# A nanobody against elongation factor 1-beta: a case study in molecular recognition

The target is elongation factor 1-beta from the TACK group of archaea, a protein that helps reload its partner elongation factor with GTP during protein synthesis. The binder is a nanobody, a single antibody domain that reaches its target mainly through three loops, CDR1, CDR2 and CDR3. Both the structures and the binding effects described here are computed, not measured, and whether any of these designs binds in reality is unknown.

Target sequence: MGKVLVLVRLLPEDVETTPETLLERVKEKLPEIYEVLRHQAEPIAFGLQALRMIIAMPEEYIGGTNELEEILSQVQGVSQVDVLNVSRAL

Starting nanobody: QVQLQQSGGGLVQAGGSLRLSCAASGRTSSIIAMGWFRQAPGKEREFVGGIFSRTGRTTYADSVRGRFTISRDDAKATVYLQMNSLKPEDTAVYYCATLVSVTRGGYNYPEEIWGQGTQVTVSS

Modelled complex:
């Protein structure tokens, strides 16, 4: 069963948006074909904490990460979406 | 490619006030946050306060909360640090800094840009 793993980083728009809040909003907005496998807070600067996630999607899902990036960019409190890595899982 | 120009600073008696300015130029639309850090002799650089571009929210270190205020003038891409009720412990070199978004290889990364620093000295 083939899956694609996407490592993403979400930067919040200010310190009031925590990684925990971002994760909750992501899970509410993501279609079920995407699965958050892992997540971690990442300190940036100015007191900001980014949310790093590994997200799985089906290998047969064509179009790369563009749809995922668009969905994540529309999550309330996100200022920037960074795709850091894309790989296949076995 | 954001450049920072600091102004203000100097000598003031305890209890007095100073205002620092930091003007940004270049690709200022890439600025995520602006603010100040300070470094006293023999001490580590510490965060003082900052303002987030998108929301306008400010945040402050506990040591200065209630005494220092950050404001901005969007037309001039300039932030101000109003320092009131100054104490000798506030003596330091103050650095303006920005967190900017930089694009490399199609990906965005946060990066810090620093001003040259200005001395603030608070005498007893």
């Amino acid at each position: 069963m083939g899956k694609v793993l996407v490592l993403v980083r979400l930067l919040p728009e200010d310190v009031e948006t925590t990684p925990e809040t971002l994760l909750e909003r992501v899970k509410e907005k993501l279609p079920e074909i995407y699965e958050v496998l892992r997540h971690q807070a990442e300190p940036i600067a100015f007191g900001l904490q980014a949310l790093r996630m590994i997200i799985a999607m089906p290998e047969e899902y064509i179009g790369g990460t563009n749809e995922l990036e668009e969905i994540l960019s529309q999550v309330q409190g996100v200022s920037q979406v960074d795709v850091l890595n894309v790989s296949r899982a076995l | 490619q954001v450049q920072l120009q600091q102004s203000g600073g100097g000598l003031v008696q305890a209890g007095g006030s100073l205002r620092l300015s930091c003007a940004a130029s270049g690709r200022t639309s890439s600025i995520i946050a602006m603010g100040w850090f300070r470094q006293a002799p023999g001490k580590e650089r510490e965060f003082v306060g900052g303002i987030f571009s998108r929301t306008g929210r400010t945040t402050y270190a506990d040591s200065v909360r209630g005494r220092f205020t950050i404001s901005r003038d969007d037309a001039k891409a300039t932030v101000y640090l109003q320092m009131n009720s100054l104490k000798p412990e506030d003596t330091a070199v103050y650095y303006c800094a920005t967190l900017v978004s930089v694009t490399r290889g199609g990906y965005n990364y946060p990066e810090e840009i620093w001003g040259q620093g200005t001395q603030v000295t608070v005498s007893s």

Residues are counted sequentially along each chain, not by an antibody numbering scheme.

## The site

The target offers three kinds of surface close together. Its hydrophobic part includes L11, I44, A45, F46 and L48. Beside it runs an acidic loop with E13, D14 and E16. A more polar strand carries S79, Q80 and D82, with R9 nearby.

The starting nanobody addresses each. F46 is met by A33 of CDR1, F52 of CDR2, L99 of CDR3 and the framework residues F37 and F47. In CDR2, R54 forms a salt bridge with target E13, R57 forms one with target D14, and T55 hydrogen-bonds to D14. In CDR3, S101 hydrogen-bonds to Q80, N108 packs against Q80, Y107 lies on V83, P110 covers R9, L11 and I44, and E112 rests on A45.

Each trial below changes the parent, meaning the best design so far.

## Trial 1: S101N/Y107T

Note re S101N/Y107T: predicted to leave affinity for the target as is. The parent stays. Both changes are in CDR3. N101 keeps the hydrogen bond to target Q80 that S101 made. T107 only grazes V83 and L84, where the tyrosine had packed on V83. The backbone of N108 gains a hydrogen bond to R9, while P110 loses its packing on L11. These small gains and losses plausibly cancel, which suggests that the tyrosine's contact with V83 matters little.

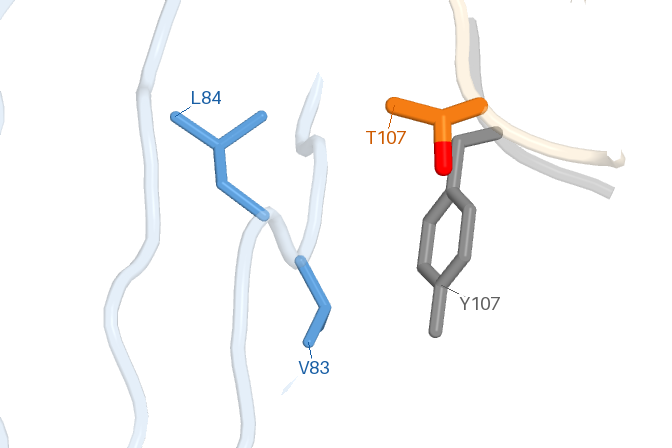
Close-up of Y107T, with the old side chain gray, the new one orange, and target residues V83 and L84 blue. Here and below, any dashes link polar atoms that lie close in one sampled model; a bond that most other predictions lack is treated as absent in the text.

## Trial 2: F52Y/Y107D

Given F52Y/Y107D, the model would expect binding that is unaltered, so the parent is kept. Y52, in CDR2, still packs on target D14, V15 and L48. It gives up F52's packing on F46 but hydrogen-bonds to the backbone of that same residue. D107 has no lasting contact with the target. Tyrosine is an aromatic ring like phenylalanine with a polar hydroxyl added, so it can probably trade some greasy contact for a hydrogen bond at little cost.

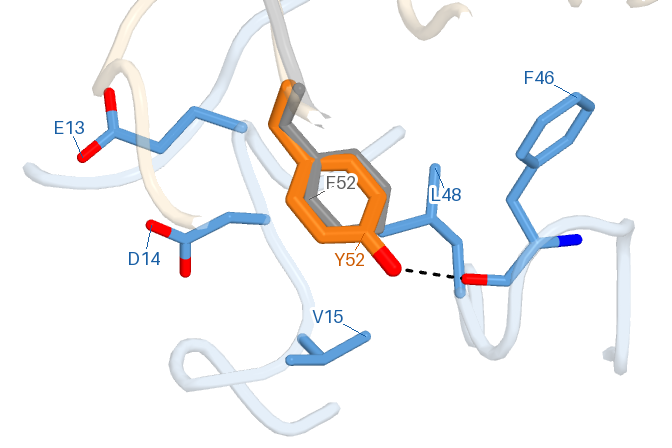
Close-up of F52Y, with target residues E13, D14, V15, F46 and L48.

## Trial 3: I32V/G50D/F52L/L99R

Tagged I32V/G50D/F52L/L99R; the binder is now predicted to bind the target far less readily. The parent is unchanged. In the parent, L99 packs on I44 and F46, F52 spans D14, V15, F46 and L48, and I32 and G50 make only light contact. For the variant, the model finds no placement it trusts, so the new contacts cannot be read. Putting charge into a greasy area, as both R99 and D50 do, is a likely problem, but the four changes cannot be separated.

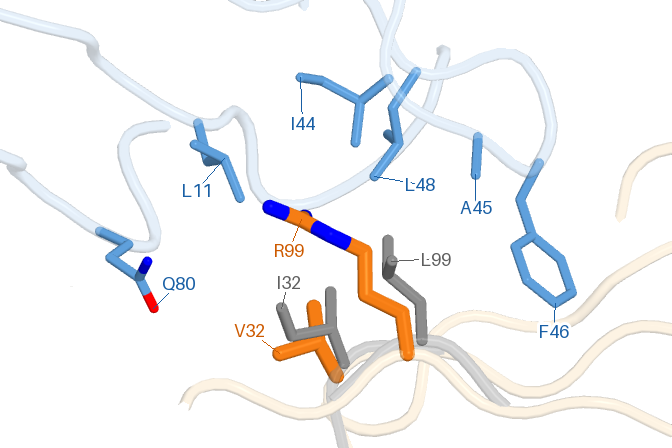
Close-up of L99R and I32V, the variant laid onto the earlier design's pose, with target residues L11, I44, A45, F46, L48 and Q80.

## Trial 4: A33M/L99Q/N108K/P110V

Binder with A33M/L99Q/N108K/P110V — expected to be a much weaker hit than the running best, which therefore remains the parent. The four original residues cover a wide stretch of target: A33 on F46, L99 on I44 and F46, N108 on Q80, and P110 on R9, L11 and I44. The variant's docking is too uncertain to show what replaces them. Glutamine is polar where leucine is greasy, a probable mismatch for I44 and F46, though any of the other changes may share the blame.

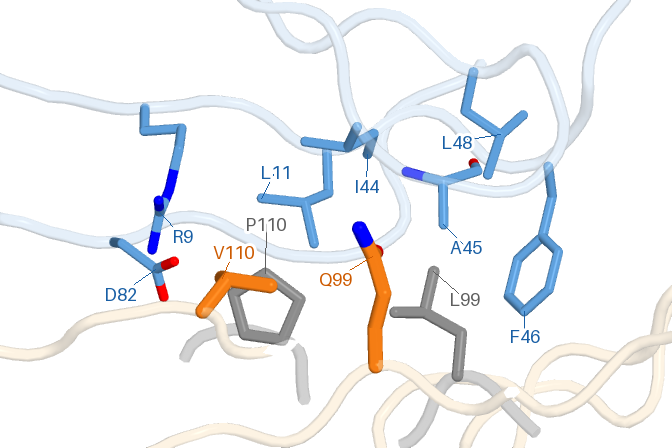
Close-up of L99Q and P110V, with target residues R9, L11, I44, A45, F46, L48 and D82.

## Trial 5: L99I/Y109N

The interaction made by the L99I/Y109N variant is predicted to lose a great deal of strength against the running best. The parent carries on. L99 sits against target I44 and F46, while Y109, also in CDR3, lightly touches R9 and Q80. The modelled complex is again unreliable. Isoleucine is as hydrophobic as leucine but branches differently, so if position 99 is responsible, shape probably matters there as well as greasiness. The loss of the tyrosine ring at 109 is an equally open explanation.

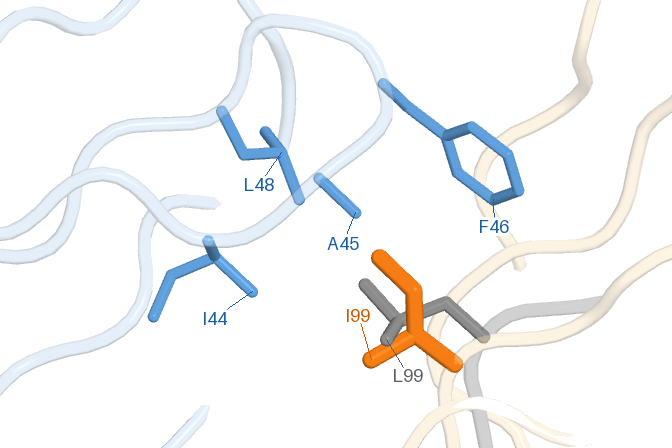
Close-up of L99I, with target residues I44, A45, F46 and L48.

## Trial 6: R54N/P110W

Note re R54N/P110W: predicted to weaken affinity for the target severely. The parent holds its place. R54 pairs its charge with target E13 and hydrogen-bonds to the backbone of V78, while P110 packs on R9, L11 and I44. No dependable arrangement emerges for N54 and W110. Asparagine has no charge to offer E13, and tryptophan is far bulkier than proline; either could plausibly be at fault.

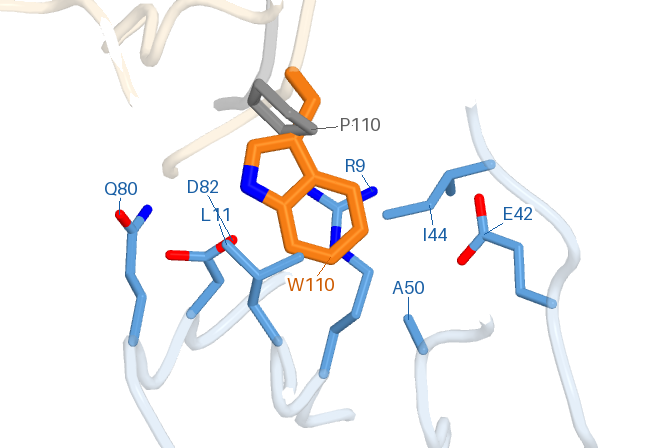
Close-up of P110W, with target residues R9, L11, E42, I44, A50, Q80 and D82.

## Trial 7: Y107W/N108Y

Given Y107W/N108Y, the model would expect binding that is diminished. The parent is retained. Here the variant's contacts are visible, and they look much like the old ones: W107 still packs on target V83, and Y108 still packs on Q80. The listed contacts therefore do not explain the loss. Two larger aromatic side chains next to each other in CDR3 may be harder to accommodate, but that is only an inference.

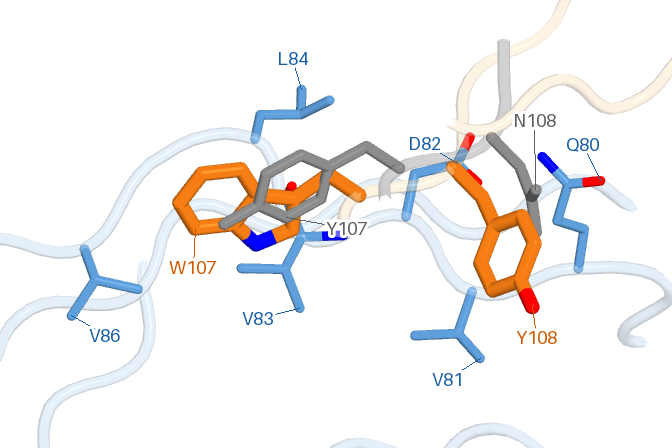
Close-up of N108Y and Y107W, with target residues Q80, V81, D82, V83, L84 and V86.

## Trial 8: G35Y/S101T

Tagged G35Y/S101T; the binder is now predicted to bind the target far less readily, and the parent does not change. G35, at the end of CDR1, lies lightly against target F46, and S101 hydrogen-bonds to Q80. The model gives no firm position for the variant. Threonine keeps serine's hydroxyl, whereas tyrosine puts a large ring where there was no side chain at all. Crowding at 35 is thus the likelier cause, though the pair was not split.

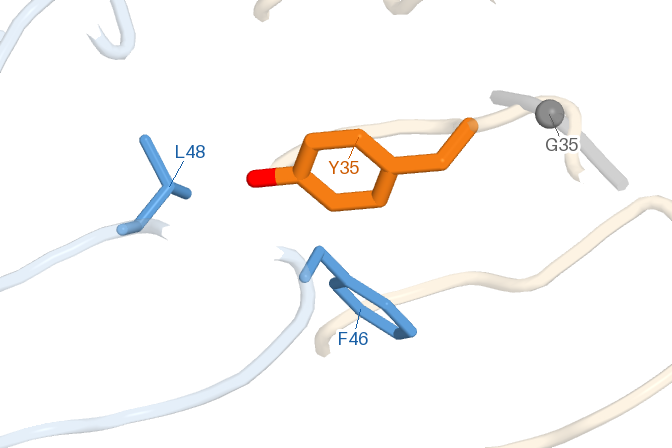
Close-up of G35Y, with target residues F46 and L48.

## Trial 9: F52Y/P110V

Binder with F52Y/P110V — predicted to be a stronger hit than the running best, and it becomes the new parent. Y52 keeps its packing on target D14, V15 and L48 and replaces packing on F46 with a hydrogen bond to that residue's backbone. V110 packs only on L11, less than P110 covered. The backbone of Y109 gains a hydrogen bond to Q80, and N108 loses its packing there. F52Y without P110V, in Trial 2, brought no gain, but Y107D accompanied it, so the credit stays shared. The added hydrogen bonds probably help.

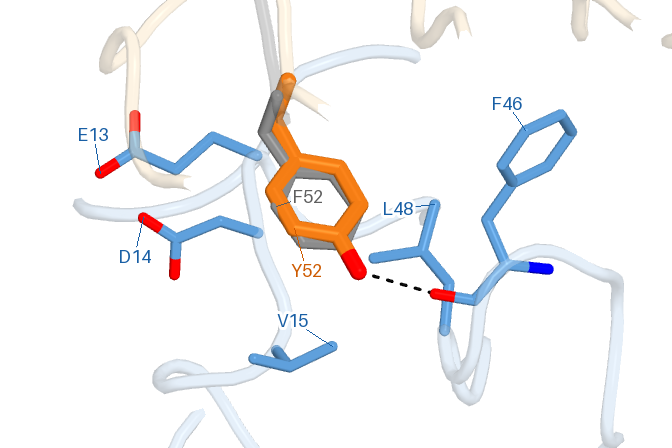
Close-up of F52Y in this variant, with target residues E13, D14, V15, F46 and L48.

## Trial 10: L99R/Y109L

The interaction made by the L99R/Y109L variant is predicted to lose a great deal of strength against the running best. The parent from Trial 9 stands. L99 packs on target I44 and F46, and the backbone of Y109 hydrogen-bonds to Q80. How the variant would sit is unclear. Arginine's charge is probably costly beside those greasy residues, but the change at 109 clouds the verdict.

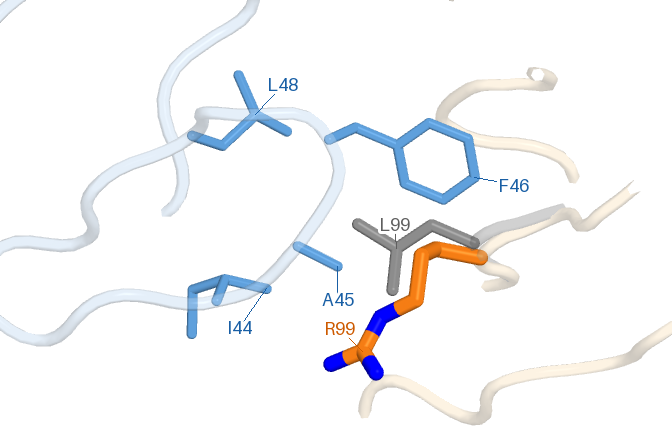
Close-up of L99R, the variant laid onto the earlier design's pose, with target residues I44, A45, F46 and L48.

## Trial 11: S101H/E112M

Note re S101H/E112M: predicted to improve affinity for the target. This variant is the new parent. S101 made one hydrogen bond to target Q80; H101 packs on Q80 and D82 and hydrogen-bonds to D82. M112 packs on F46, where E112 had packed on A45. Around them, Y52 regains packing on F46, L99 adds A45, and the backbone of N108 bonds to R9, while Y109 loses its backbone bond to Q80. A larger polar ring near D82 and a greasy side chain near F46 both seem well matched, though neither was tried alone.

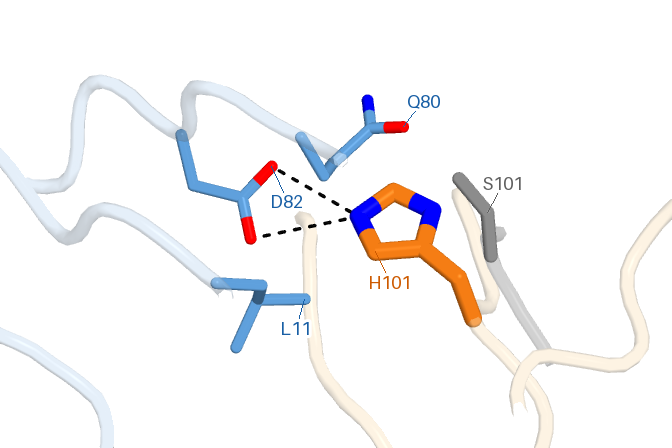
Close-up of S101H, with target residues L11, Q80 and D82.

## Trial 12: A33M/R57K

Given A33M/R57K, the model would expect binding that is much diminished. The Trial 11 design remains the parent. A33 packs on target F46; R57 packs on D14 and E16 and forms a salt bridge with D14. The variant's pose cannot be trusted. Lysine keeps the positive charge, so loss of charge is not the explanation. Methionine's greater bulk against F46 is one plausible cause, and lysine's different shape is another.

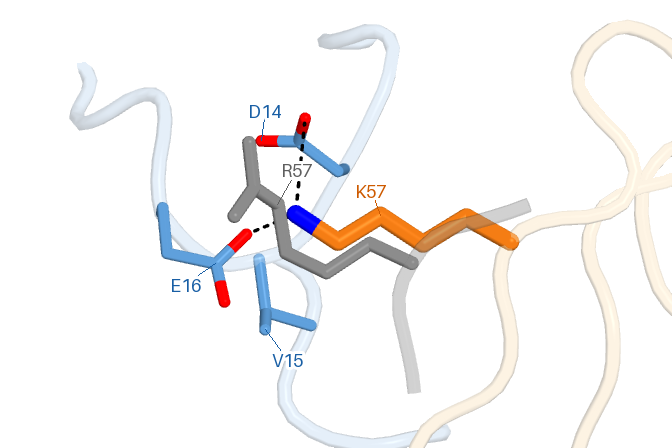
Close-up of R57K, with target residues D14, V15 and E16.

## Trial 13: A97M/T98S

Tagged A97M/T98S; the binder is now predicted to bind the target far less readily. No change of parent follows. This time the contacts can be followed. M97 packs on target F46, which A97 merely brushed, and S98 loses T98's slight touch on F46. Elsewhere, H101 no longer packs on D82, V110 leaves I44, and M112 leaves F46. The bulkier methionine probably disturbs its CDR3 neighbors, so that one new contact costs several.

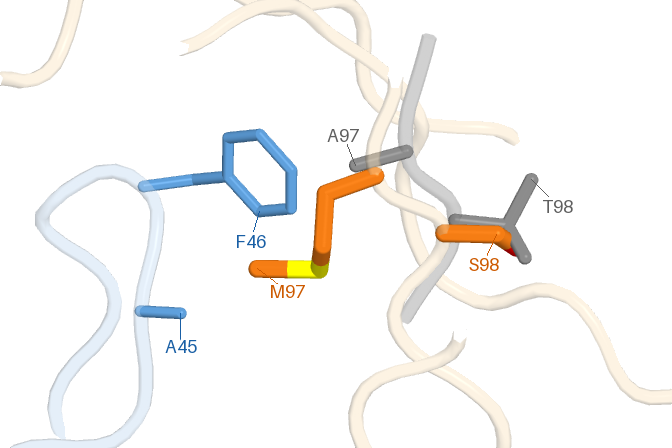
Close-up of A97M and T98S, with target residues A45 and F46.

## Trial 14: M34F/R54S/R57Y/Y109S

Binder with M34F/R54S/R57Y/Y109S — expected to be a much weaker hit than the running best. The parent is untouched. R54 now packs on target E13 and S79 and hydrogen-bonds to the backbone of S79, while R57 holds D14 through a salt bridge. M34 and Y109 make only slight contacts, with F46 and R9. No credible pose is returned for the variant. Removing two positive charges facing an acidic loop is the likeliest harm, though not an isolated one.

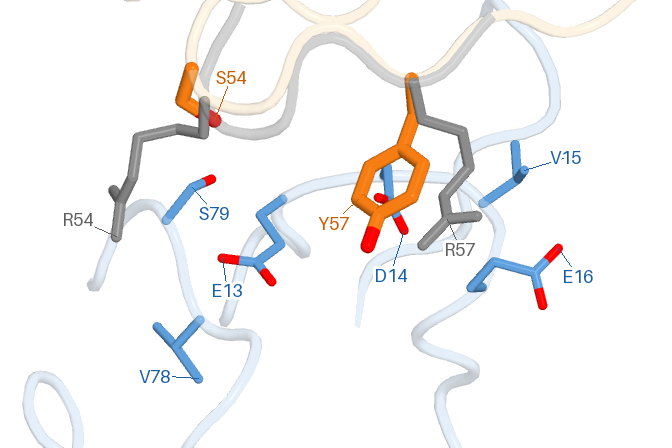
Close-up of R57Y and R54S, the variant laid onto the earlier design's pose, with target residues E13, D14, V15, E16, V78 and S79.

## Trial 15: I32E/T98Y/Y107L/V110P

The interaction made by the I32E/T98Y/Y107L/V110P variant is predicted to gain strength over the running best, and the variant becomes the parent. I32 only skimmed target L11 and L48; E32 packs on L11 and Q80 and hydrogen-bonds to S79 and Q80. P110, the original residue restored, packs on R9 and I44, where V110 packed on L11 and I44. Y98 touches F46 as lightly as T98 did, and position 107 has no lasting contact before or after. M112 adds packing on A45. The polar E32 probably suits S79 and Q80, but four changes share the result.

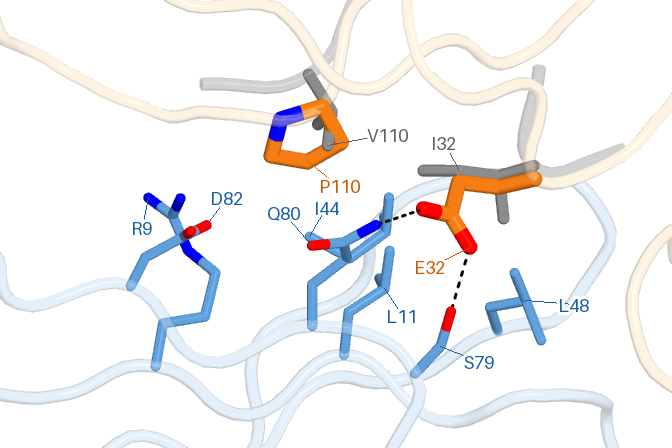
Close-up of V110P and I32E, with target residues R9, L11, I44, L48, S79, Q80 and D82.

## Trial 16: S30D/E32Y/Y52N/N108D

Note re S30D/E32Y/Y52N/N108D: predicted to weaken affinity for the target severely. The Trial 15 design continues as parent. There, S30 hydrogen-bonds to target Q80, E32 to S79 and Q80, and Y52 to the backbone of F46, while N108 packs on D82. The variant has no settled pose. D108 would bring a negative charge near the negative D82, and N52 lacks an aromatic ring; both are plausible faults among four.

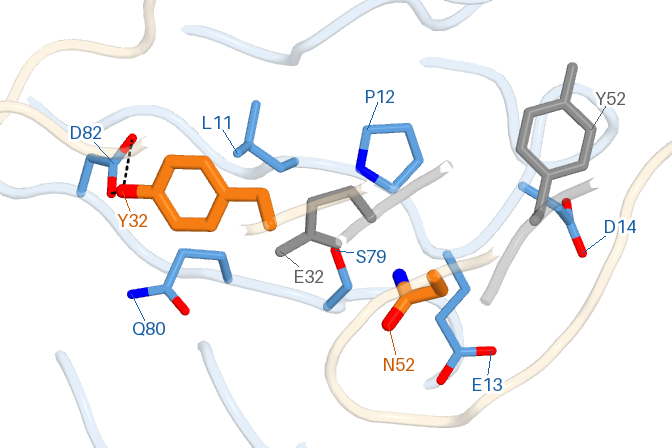
Close-up of E32Y and Y52N, with target residues L11, P12, E13, D14, S79, Q80 and D82.

## Trial 17: A33L/T55Y

Given A33L/T55Y, the model would expect binding that is much diminished, and the parent is kept. A33 packs on target F46. T55 packs on E13 and D14 and hydrogen-bonds to D14. The computed complex is too doubtful to interpret. Both replacements are much larger than the residues they displace, so crowding is a reasonable inference at either position.

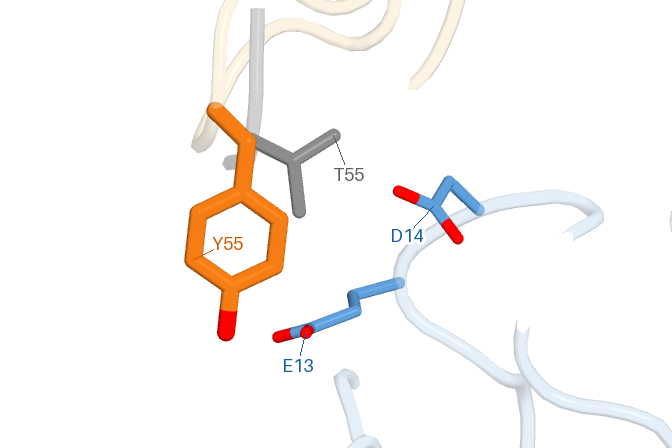
Close-up of T55Y, the variant laid onto the earlier design's pose, with target residues E13 and D14.

## Trial 18: R54N/L99P

Tagged R54N/L99P; the binder is now predicted to bind the target far less readily. The parent survives. The variant's whole pose shifts. N54 keeps a hydrogen bond to target S79 but loses packing on E13 and S79 and the bond to the S79 backbone. P99 holds A45 but not I44 or F46. E32 swaps its contacts with L11, S79 and Q80 for a salt bridge with R9, and Y52 and R57 gain hydrogen bonds to the backbones of A45 and E13. These new polar contacts apparently do not repay the lost ones.

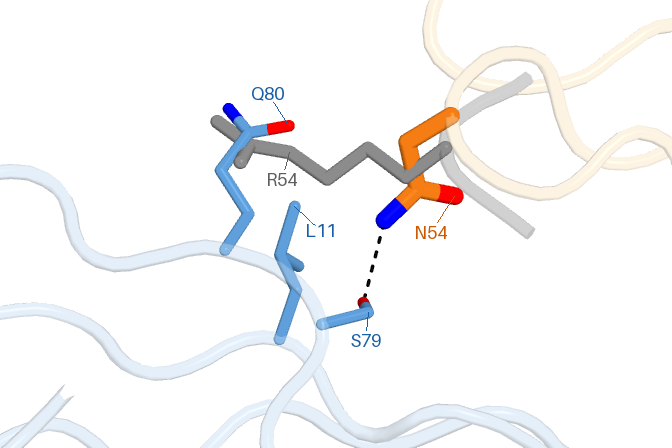
Close-up of R54N, the old binder laid onto the new pose, with target residues L11, S79 and Q80.

## Trial 19: Y52M/R57K/H101L/N108Y

Binder with Y52M/R57K/H101L/N108Y — expected to be a much weaker hit than the running best, so the parent is again unchanged. Y52 hydrogen-bonds to the backbone of target F46, R57 pairs with D14, H101 hydrogen-bonds to D82, and N108 packs on D82. The model cannot place the variant with confidence. Methionine and leucine cannot make the side-chain hydrogen bonds of the residues they replace, a likely part of the loss.

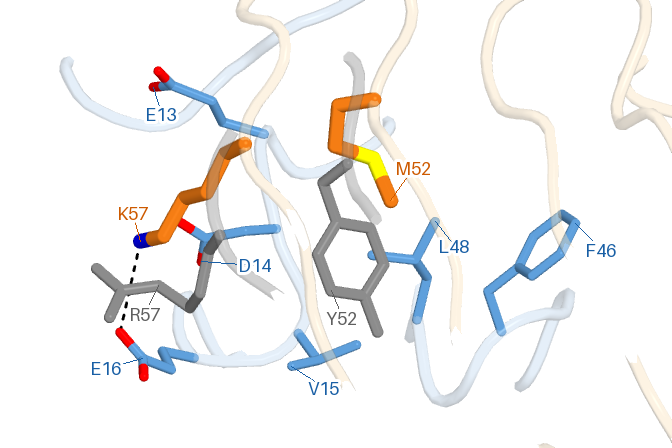
Close-up of Y52M and R57K, with target residues D14, V15, E13, E16, F46 and L48.

## The final design

The best design is the one from Trial 15. It differs from the start by I32E/F52Y/T98Y/S101H/Y107L/E112M, and its predicted improvement over the start is large.

Final nanobody: QVQLQQSGGGLVQAGGSLRLSCAASGRTSSIEAMGWFRQAPGKEREFVGGIYSRTGRTTYADSVRGRFTISRDDAKATVYLQMNSLKPEDTAVYYCAYLVHVTRGGLNYPEMIWGQGTQVTVSS

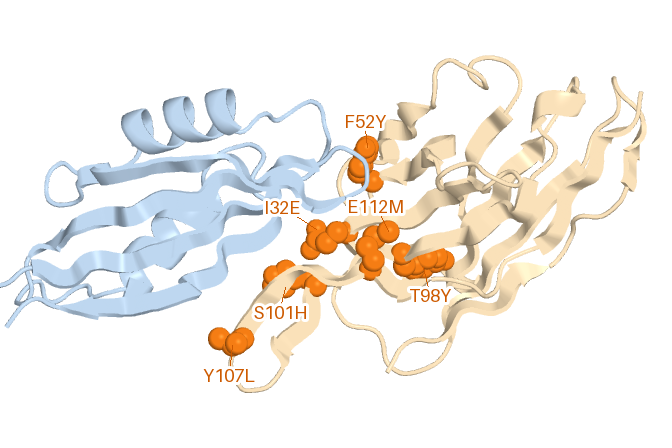
The whole final complex, target pale blue and binder pale orange, with the side chains that differ from the start as orange spheres.

## What this target wants from a binder

Around target F46, the predictions favor a close hydrophobic fit. L99 is the clearest case: arginine, glutamine, isoleucine and proline all appear in much weaker variants, though always with other changes. A33 is best left small, since methionine and leucine fare badly in company. The same caution covers G35 and A97. Position 52 favors an aromatic ring, with tyrosine at least as good as phenylalanine, and methionine at 112 belongs to a favorable pair.

Against the acidic loop, the predictions favor keeping R54, T55 and R57. Every variant that alters one of them is much weaker, including those with lysine at 57, so positive charge alone may not be enough.

Along the polar strand, the predictions favor side chains that can hydrogen-bond: glutamate at 32, near S79 and Q80, and histidine at 101, near D82. Asparagine at 101 is tolerated. N108 is worth keeping, as lysine, tyrosine and aspartate all occur in weaker variants. At 110, proline and valine both appear in good designs, while tryptophan appears in a poor one.

Position 107 is forgiving of threonine, aspartate and leucine, so it offers little to gain. Above all, avoid charge against the greasy patch, bulk where the fit is tight, and the loss of arginines facing the acidic loop. Most changes were tested together, so these remain computed tendencies rather than proven rules.